Substitutions in a minibinder against SarZ

A tyrosine on one helix of the target, the HTH-type transcriptional regulator SarZ from Treponema bryantii, meets successive turns of a helix in the starting design, a 74-residue minibinder. The binder presents two helices to a largely nonpolar site around it. All structures here are predicted, and every verdict on binding is computed from them, not measured.

Target sequence: MIFKSSNLTNFGIIYREYVQFINELLKESQLTFADSIFLCNIAVNSGCSQEDISLNLHIDRAAVARSIRKMEECGFVLVSRDKNDSRKKILELSDNGKKLYGMVNSANEERLSALLKGCSQKNAEIFFSVLETCAKNSVDAVL

Starting binder: SDEEIERVHLRMFLRFIRDGGAFAREMRKAEETSDPEEKRRHRRRANMILLKHLWVQRLLSKELERLERERRAS

Here is the predicted structure of the unmutated complex.
């Protein structure tokens, strides 16, 4: 009975606790989990526009604008105008934004280790092997 | 209702499976290529899939919280 109610709620629990973990990590920076999504997007797409974030992630433009303004005011994001279109805002991380991005990545690695505490190496490898099998089957089933 | 809450949990799980498959496909393509630029391109696509996934899961989690509040109030 793979899809018992208790098994399905475990996915929700892991996600909610992860959101709380990131919120706590970013509390002193005055950022939230939602802000971290935009921070990470800018990190991997330096020089992207604010409009690109909304389009590529399918996120409400007002939510994006609010978060970008906050991160700019906090000193994590640099906003400039496109030289060819001054209406277009161009985004990149400041040095402090890059440090914050690195902190999030390091914390994610520590989080994974903590979540696997008490699991044998063998069981952890089986877990990830099963996840890979599920991912492969998901790709094949889409067609 | 309890049924609505169960349906949201199922939606979160099914999206995890779908988006996980798409992520895995891009990461596999990155590992199969030796061209550094193509490798970076596939990894960037995988990162975008992950970020979009996390945002969608956030919206579903907020819906779940709303339903749980309504259940307690009834």
């Amino acid at each position: 009975m793979i899809f018992k109610s208790s098994n399905l709620t475990n996915f929700g629990i892991i996600y909610r606790e992860y959101v709380q973990f990131i919120n706590e990590l970013l509390k002193e920076s005055q950022l939230t989990f939602a802000d971290s999504i935009f921070l990470c997007n800018i990190a991997v797409n330096s020089g992207c526009s604010q409009e690109d974030i909304s389009l590529n992630l399918h996120i409400d433009r007002a939510a994006v604008a609010r978060s970008i303004r906050k991160m700019e005011e906090c000193g994590f994001v640099l906003v400039s105008r496109d030289k060819n279109d001054s209406r277009k805002k161009i985004l990149e991380l400041s040095d402090n934004g890059k440090k914050l991005y690195g902190m999030v990545n390091s914390a994610n690695e520590e989080r994974l280790s903590a979540l696997l505490k008490g699991c044998s190496q063998k069981n952890a490898e089986i877990f990830f092997s099963v996840l890979e099998t599920c991912a492969k089957n998901s790709v094949d089933a889409v067609l | 209702s309890d049924e609505e809450i169960e349906r949201v949990h199922l939606r979160m799980f099914l999206r995890f499976i779908r988006d996980g498959g798409a992520f895995a496909r891009e990461m596999r393509k990155a590992e199969e290529t030796s061209d550094p630029e193509e490798k970076r391109r596939h990894r960037r696509r995988a990162n975008m899939i992950l970020l979009k996934h996390l945002w969608v899961q956030r919206l579903l989690s907020k819906e779940l919280e709303r339903l749980e509040r309504e259940r307690r109030a009834s």

Substitutions always belong to the binder, and each mutant is made from the best design so far.

1. M12L changes a residue grazing target G12 and Y15, and L51I one resting against target I37, C40 and N41. The mutant is predicted to bind less well than the starting design, which stays. No reliable pose emerges, and neither substitution can be singled out.

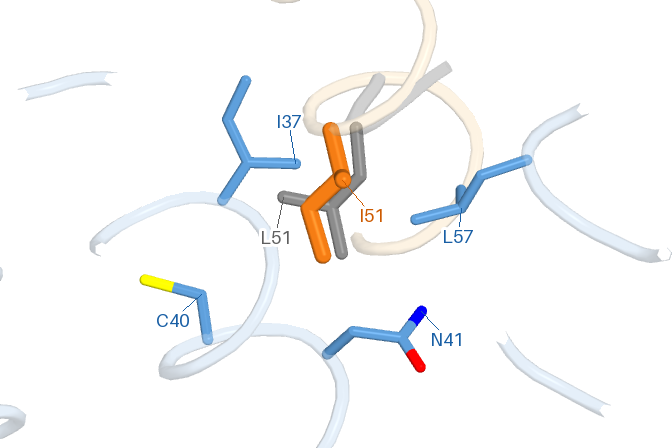
L51I beside target I37, C40, N41 and L57, with the old side chain gray, the new one orange and target residues blue. The close-ups each come from a single predicted structure, whose polar contacts are dashed; only those that persist from model to model count as bonds in the text.

2. G21L enlarges a glycine just reaching target A135. L54M replaces a leucine that lies against target F33 and I37 and makes a backbone hydrogen bond to Y15. The pair is expected to lower affinity and is dropped. Without a dependable pose, the cause remains open.

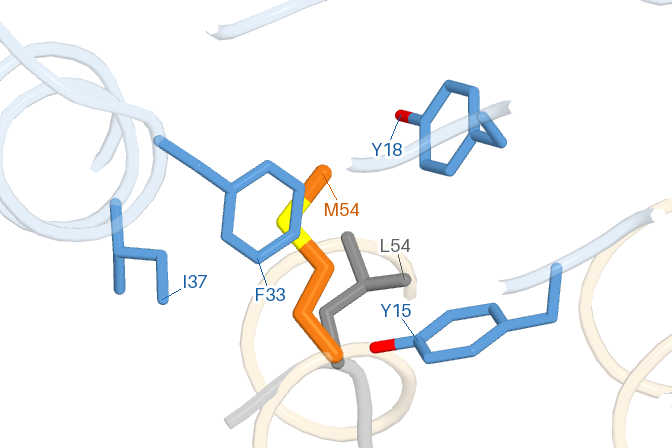
L54M among target Y15, Y18, F33 and I37.

3. S61D puts a carboxylate where serine touches target Y15. With it applied, predicted binding strengthens, and D61 is carried forward. The aspartate keeps the Y15 contact and forms a salt bridge with target R16. This charge pairing probably outweighs the losses elsewhere, including the hydrogen bond from binder L54.

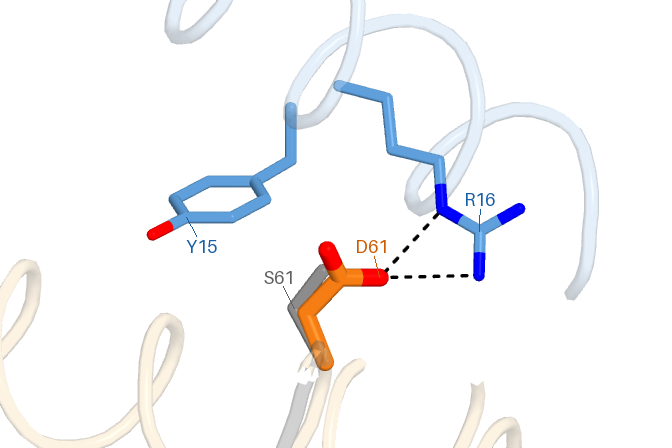
S61D beside target Y15 and R16.

4. L10F enlarges a side chain touching target L8, while E68R reverses a charge paired with target R16. Computed affinity worsens, and both are discarded. Binder F10 still meets L8, but R68 brings positive charge close to R16. Repulsion is a likely cause, although the substitutions are not tested separately.

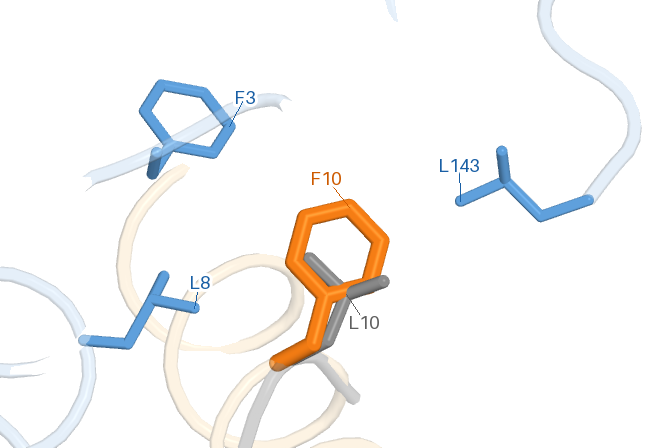
L10F near target F3, L8 and L143.

5. K52H alters a lysine skimming target N56, L57 and H58, and Q57I a glutamine lying against target F11 and Y15. In the prediction, the pair appears severely detrimental to binding and is not kept. Neither replacement has the old side chain's reach or flexibility, which may matter, but there is no trustworthy pose to confirm it.

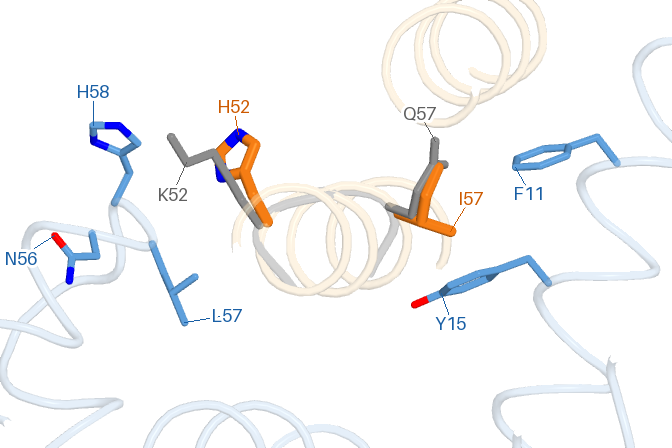
Q57I and K52H laid onto the earlier design's pose, near target F11, Y15, N56, L57 and H58.

6. L10E and F16S make two nonpolar residues polar, the first touching target L8 and the second target F11. The mutant falls far below the best design so far in modelled binding and is set aside. Its placement is uncertain, but losing hydrophobic cover for this patch is a plausible cost.

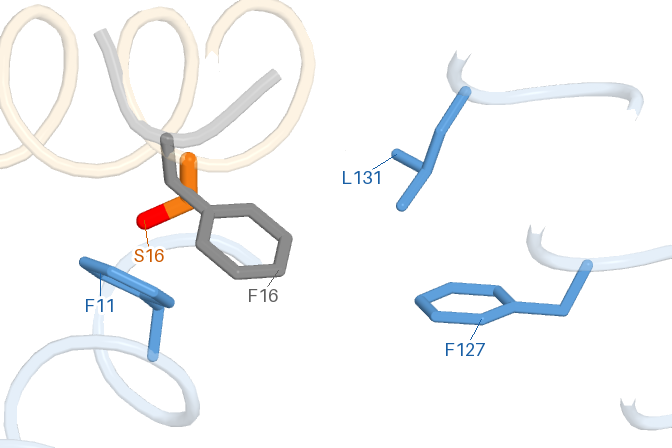
F16S laid onto the earlier design's pose, near target F11, F127 and L131.

7. E6H changes a glutamate at the fringe of target S5, and F16R replaces the ring against target F11 with a charged group. The binder carrying both is predicted to bind far more weakly, and neither is retained. No pose is convincing. Both mutants lacking binder F16 suggest that its ring matters, though each has a second substitution.

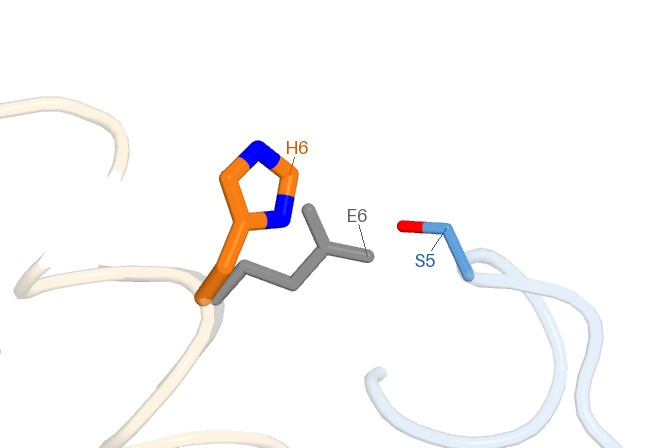
E6H laid onto the earlier design's pose, near target S5.

8. E6M replaces the same glutamate near target S5, while L54I reshapes a leucine now touching target Y18 and F33. Together they are expected to lower affinity sharply and are dropped. Isoleucine branches next to the backbone and may fit this helical site poorly, but the pose is unresolved and E6M could contribute.

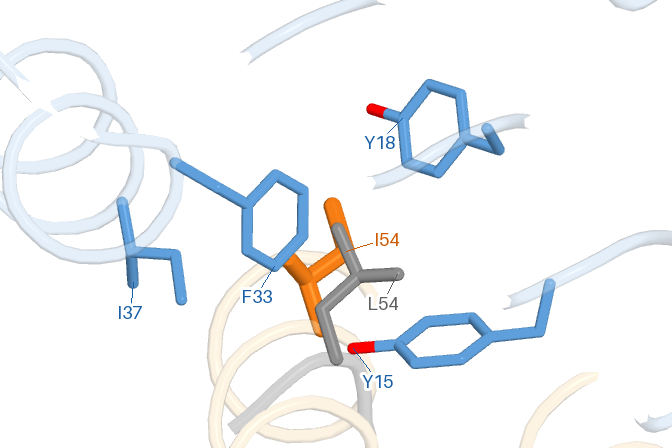
L54I among target Y15, Y18, F33 and I37.

9. W55L shrinks the tryptophan spanning target A34, I37, F38 and I59. With this substitution alone, predicted binding weakens greatly, so W55 stays. The mutant has no reliable pose. Leucine is also nonpolar, so the site probably needs the breadth of the indole ring as well as its hydrophobicity.

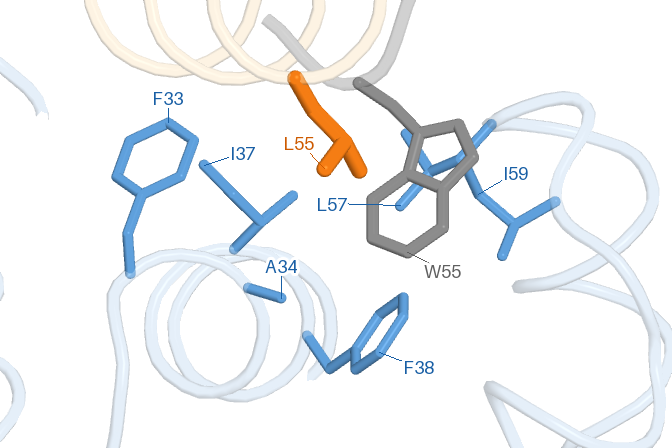
W55L among target F33, A34, I37, F38, L57 and I59.

10. L14R adds charge where leucine meets target L143, and G21P replaces the glycine lying close to target L131, E132 and A135. Computed affinity worsens steeply, and the mutant is discarded. Proline lacks the backbone hydrogen that a helix uses and may distort the first helix, although no dependable pose separates this from the effect of R14.

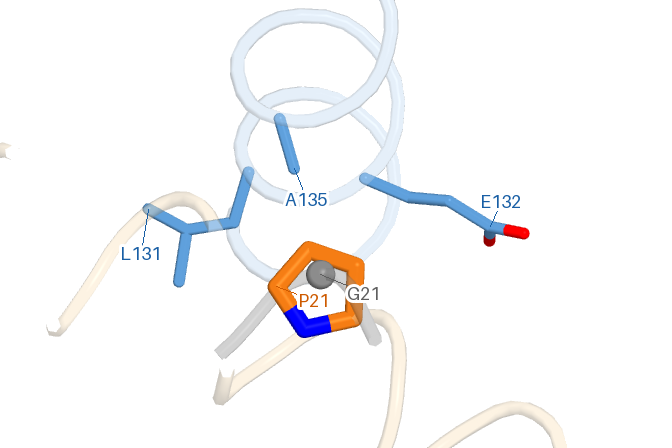
G21P near target L131, E132 and A135.

11. G21I puts a branched side chain at the same glycine, and Q57M removes an amide beside target F11 and Y15. The pair appears highly detrimental to modelled binding and is not kept. Crowding at binder position 21 is possible, but the placement is uncertain and Q57M may share responsibility.

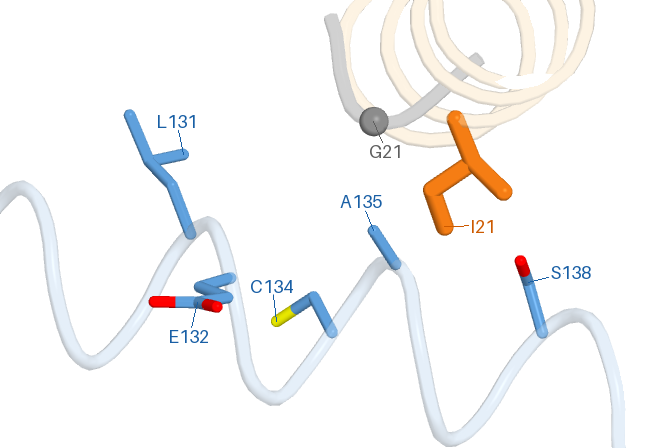
G21I near target L131, E132, C134, A135 and S138.

12. V56A trims a second-helix residue with no consistent target contact. The mutant outperforms the best design so far in predicted binding and replaces it. A56 has no lasting partner either, though binder F13 regains contact with target F11. Direct contacts do not explain the gain; alanine's preference for helices may help.

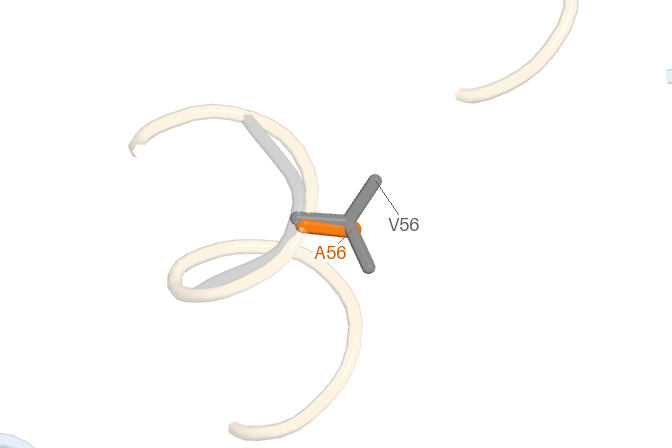
V56A, with no target residue close enough to be drawn.

13. I17L reshapes a residue against target C134, and E65Q neutralizes one brushing target R16. The binder carrying both is predicted to bind better, and both go forward. Their own contacts stay much the same, while binder M12, F16 and R18 gain contacts with target F11, L131 and S138, respectively. The first helix may sit more snugly, though neither substitution earns the credit alone.

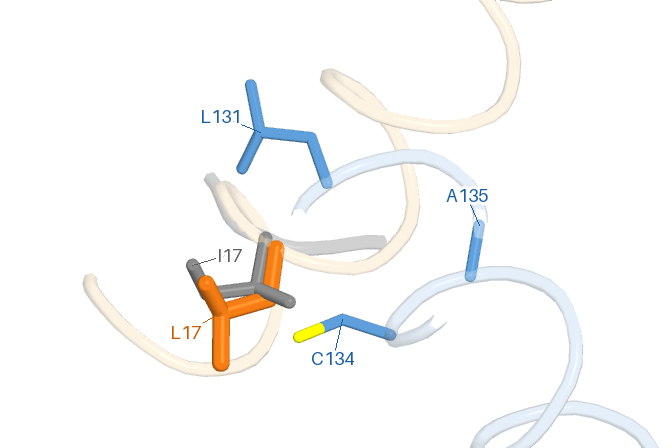
I17L beside target L131, C134 and A135.

14. G21L, now alone, adds bulk where glycine lightly meets target L131, E132 and A135. It is expected to lower affinity greatly, so glycine stays. The leucine reaches target A135 and K136, but binder R25 and R28 lose target E132, and binder M12 loses target F11. A large side chain probably props the helices apart, consistent with every mutant tried at this position.

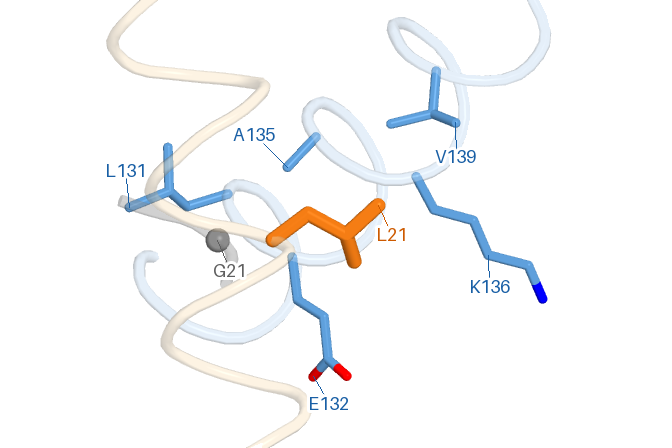
G21L near target L131, E132, A135, K136 and V139.

15. H9N changes a histidine now only grazing target L8, and N47I an asparagine against target V44. When both are applied, modelled binding strengthens, and they are retained. Binder N9 nestles against target L8 and T9 and hydrogen-bonds to the backbone of T9, F11 and G12, while binder I47 gives V44 a nonpolar partner. The compact amide plausibly suits exposed backbone groups, but either substitution could supply the gain.

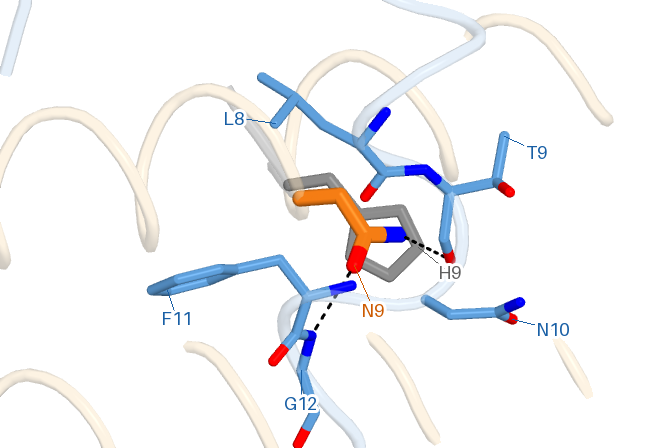
H9N beside target L8, T9, N10, F11 and G12.

16. Q65M replaces a glutamine in marginal contact with target R16. The mutant is predicted to perform about like the best design so far, which stays. Methionine settles against R16, but binder N9 loses its hydrogen bonds to target T9 and F11. Gains and losses may cancel.

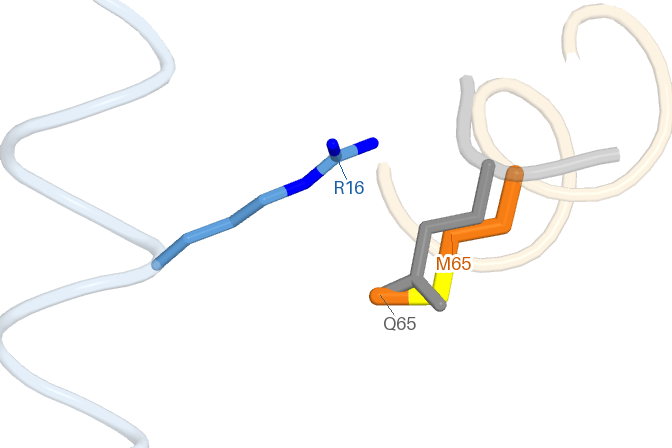
Q65M beside target R16.

17. L51F introduces a ring where leucine fits against target I37, C40 and N41. This mutant falls far short in predicted binding and is dropped. Phenylalanine keeps those neighbors and adds target L57, while binder N9 loses the same bonds as with Q65M. That loss was tolerated there, so a poor fit of the larger ring is the likelier explanation.

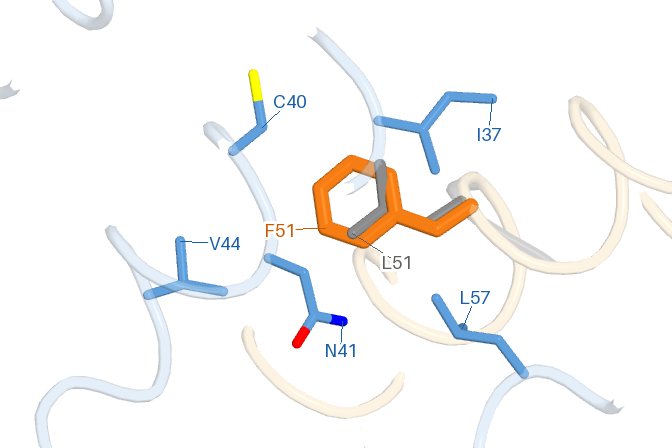
L51F among target I37, C40, N41, V44 and L57.

18. A22S adds a hydroxyl to a residue at the edge of target A135. It is expected to leave affinity about intact and is not adopted. Serine remains peripheral, which probably explains the tolerance, even though binder N9 again loses bonds to target T9 and F11.

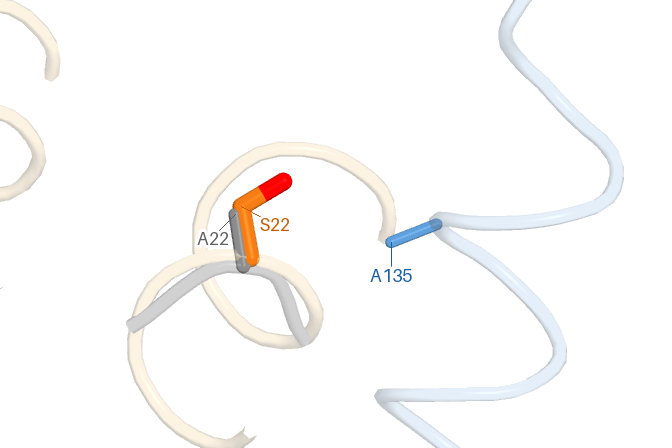
A22S near target A135.

The best design overall comes from mutant 15 and carries H9N, I17L, N47I, V56A, S61D and E65Q. It is predicted to bind far better than the starting design, with a confidently modelled interface.

Final binder: SDEEIERVNLRMFLRFLRDGGAFAREMRKAEETSDPEEKRRHRRRAIMILLKHLWAQRLLDKELQRLERERRAS

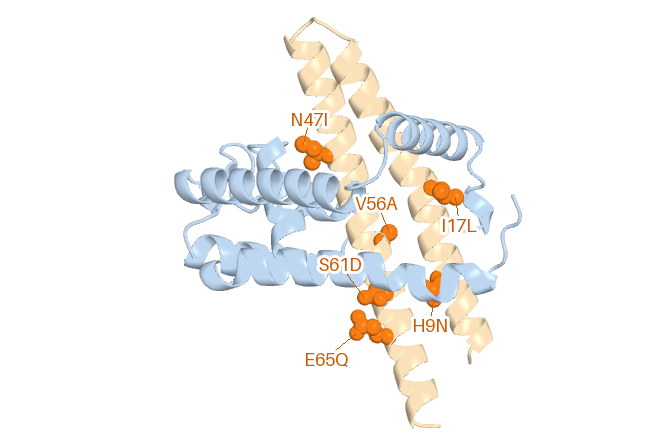
The whole final complex, with the target pale blue, the binder pale orange and side chains that differ from the start as orange spheres.

On the binder's second helix, the predictions favor closely fitted nonpolar side chains: tryptophan at 55 against target A34, I37, F38 and I59, leucine at 51 against I37, C40 and N41, and probably leucine at 54. Target Y15 lies against binder Q57 and D61, and the adjacent R16 favors an acid at binder position 61 and probably at 68. Alanine is preferred to valine at 56.

On the first helix, they favor glycine at 21, where the target comes close, and probably phenylalanine at 16 against target F11. Asparagine at 9 offers hydrogen bonds to the target backbone, though it, like binder L17, I47 and Q65, is supported only as part of a pair. The predictions argue against bulk at 21, a larger ring at 51, a smaller side chain at 55 and, less certainly, polar replacements at 16 or positive charge beside target R16.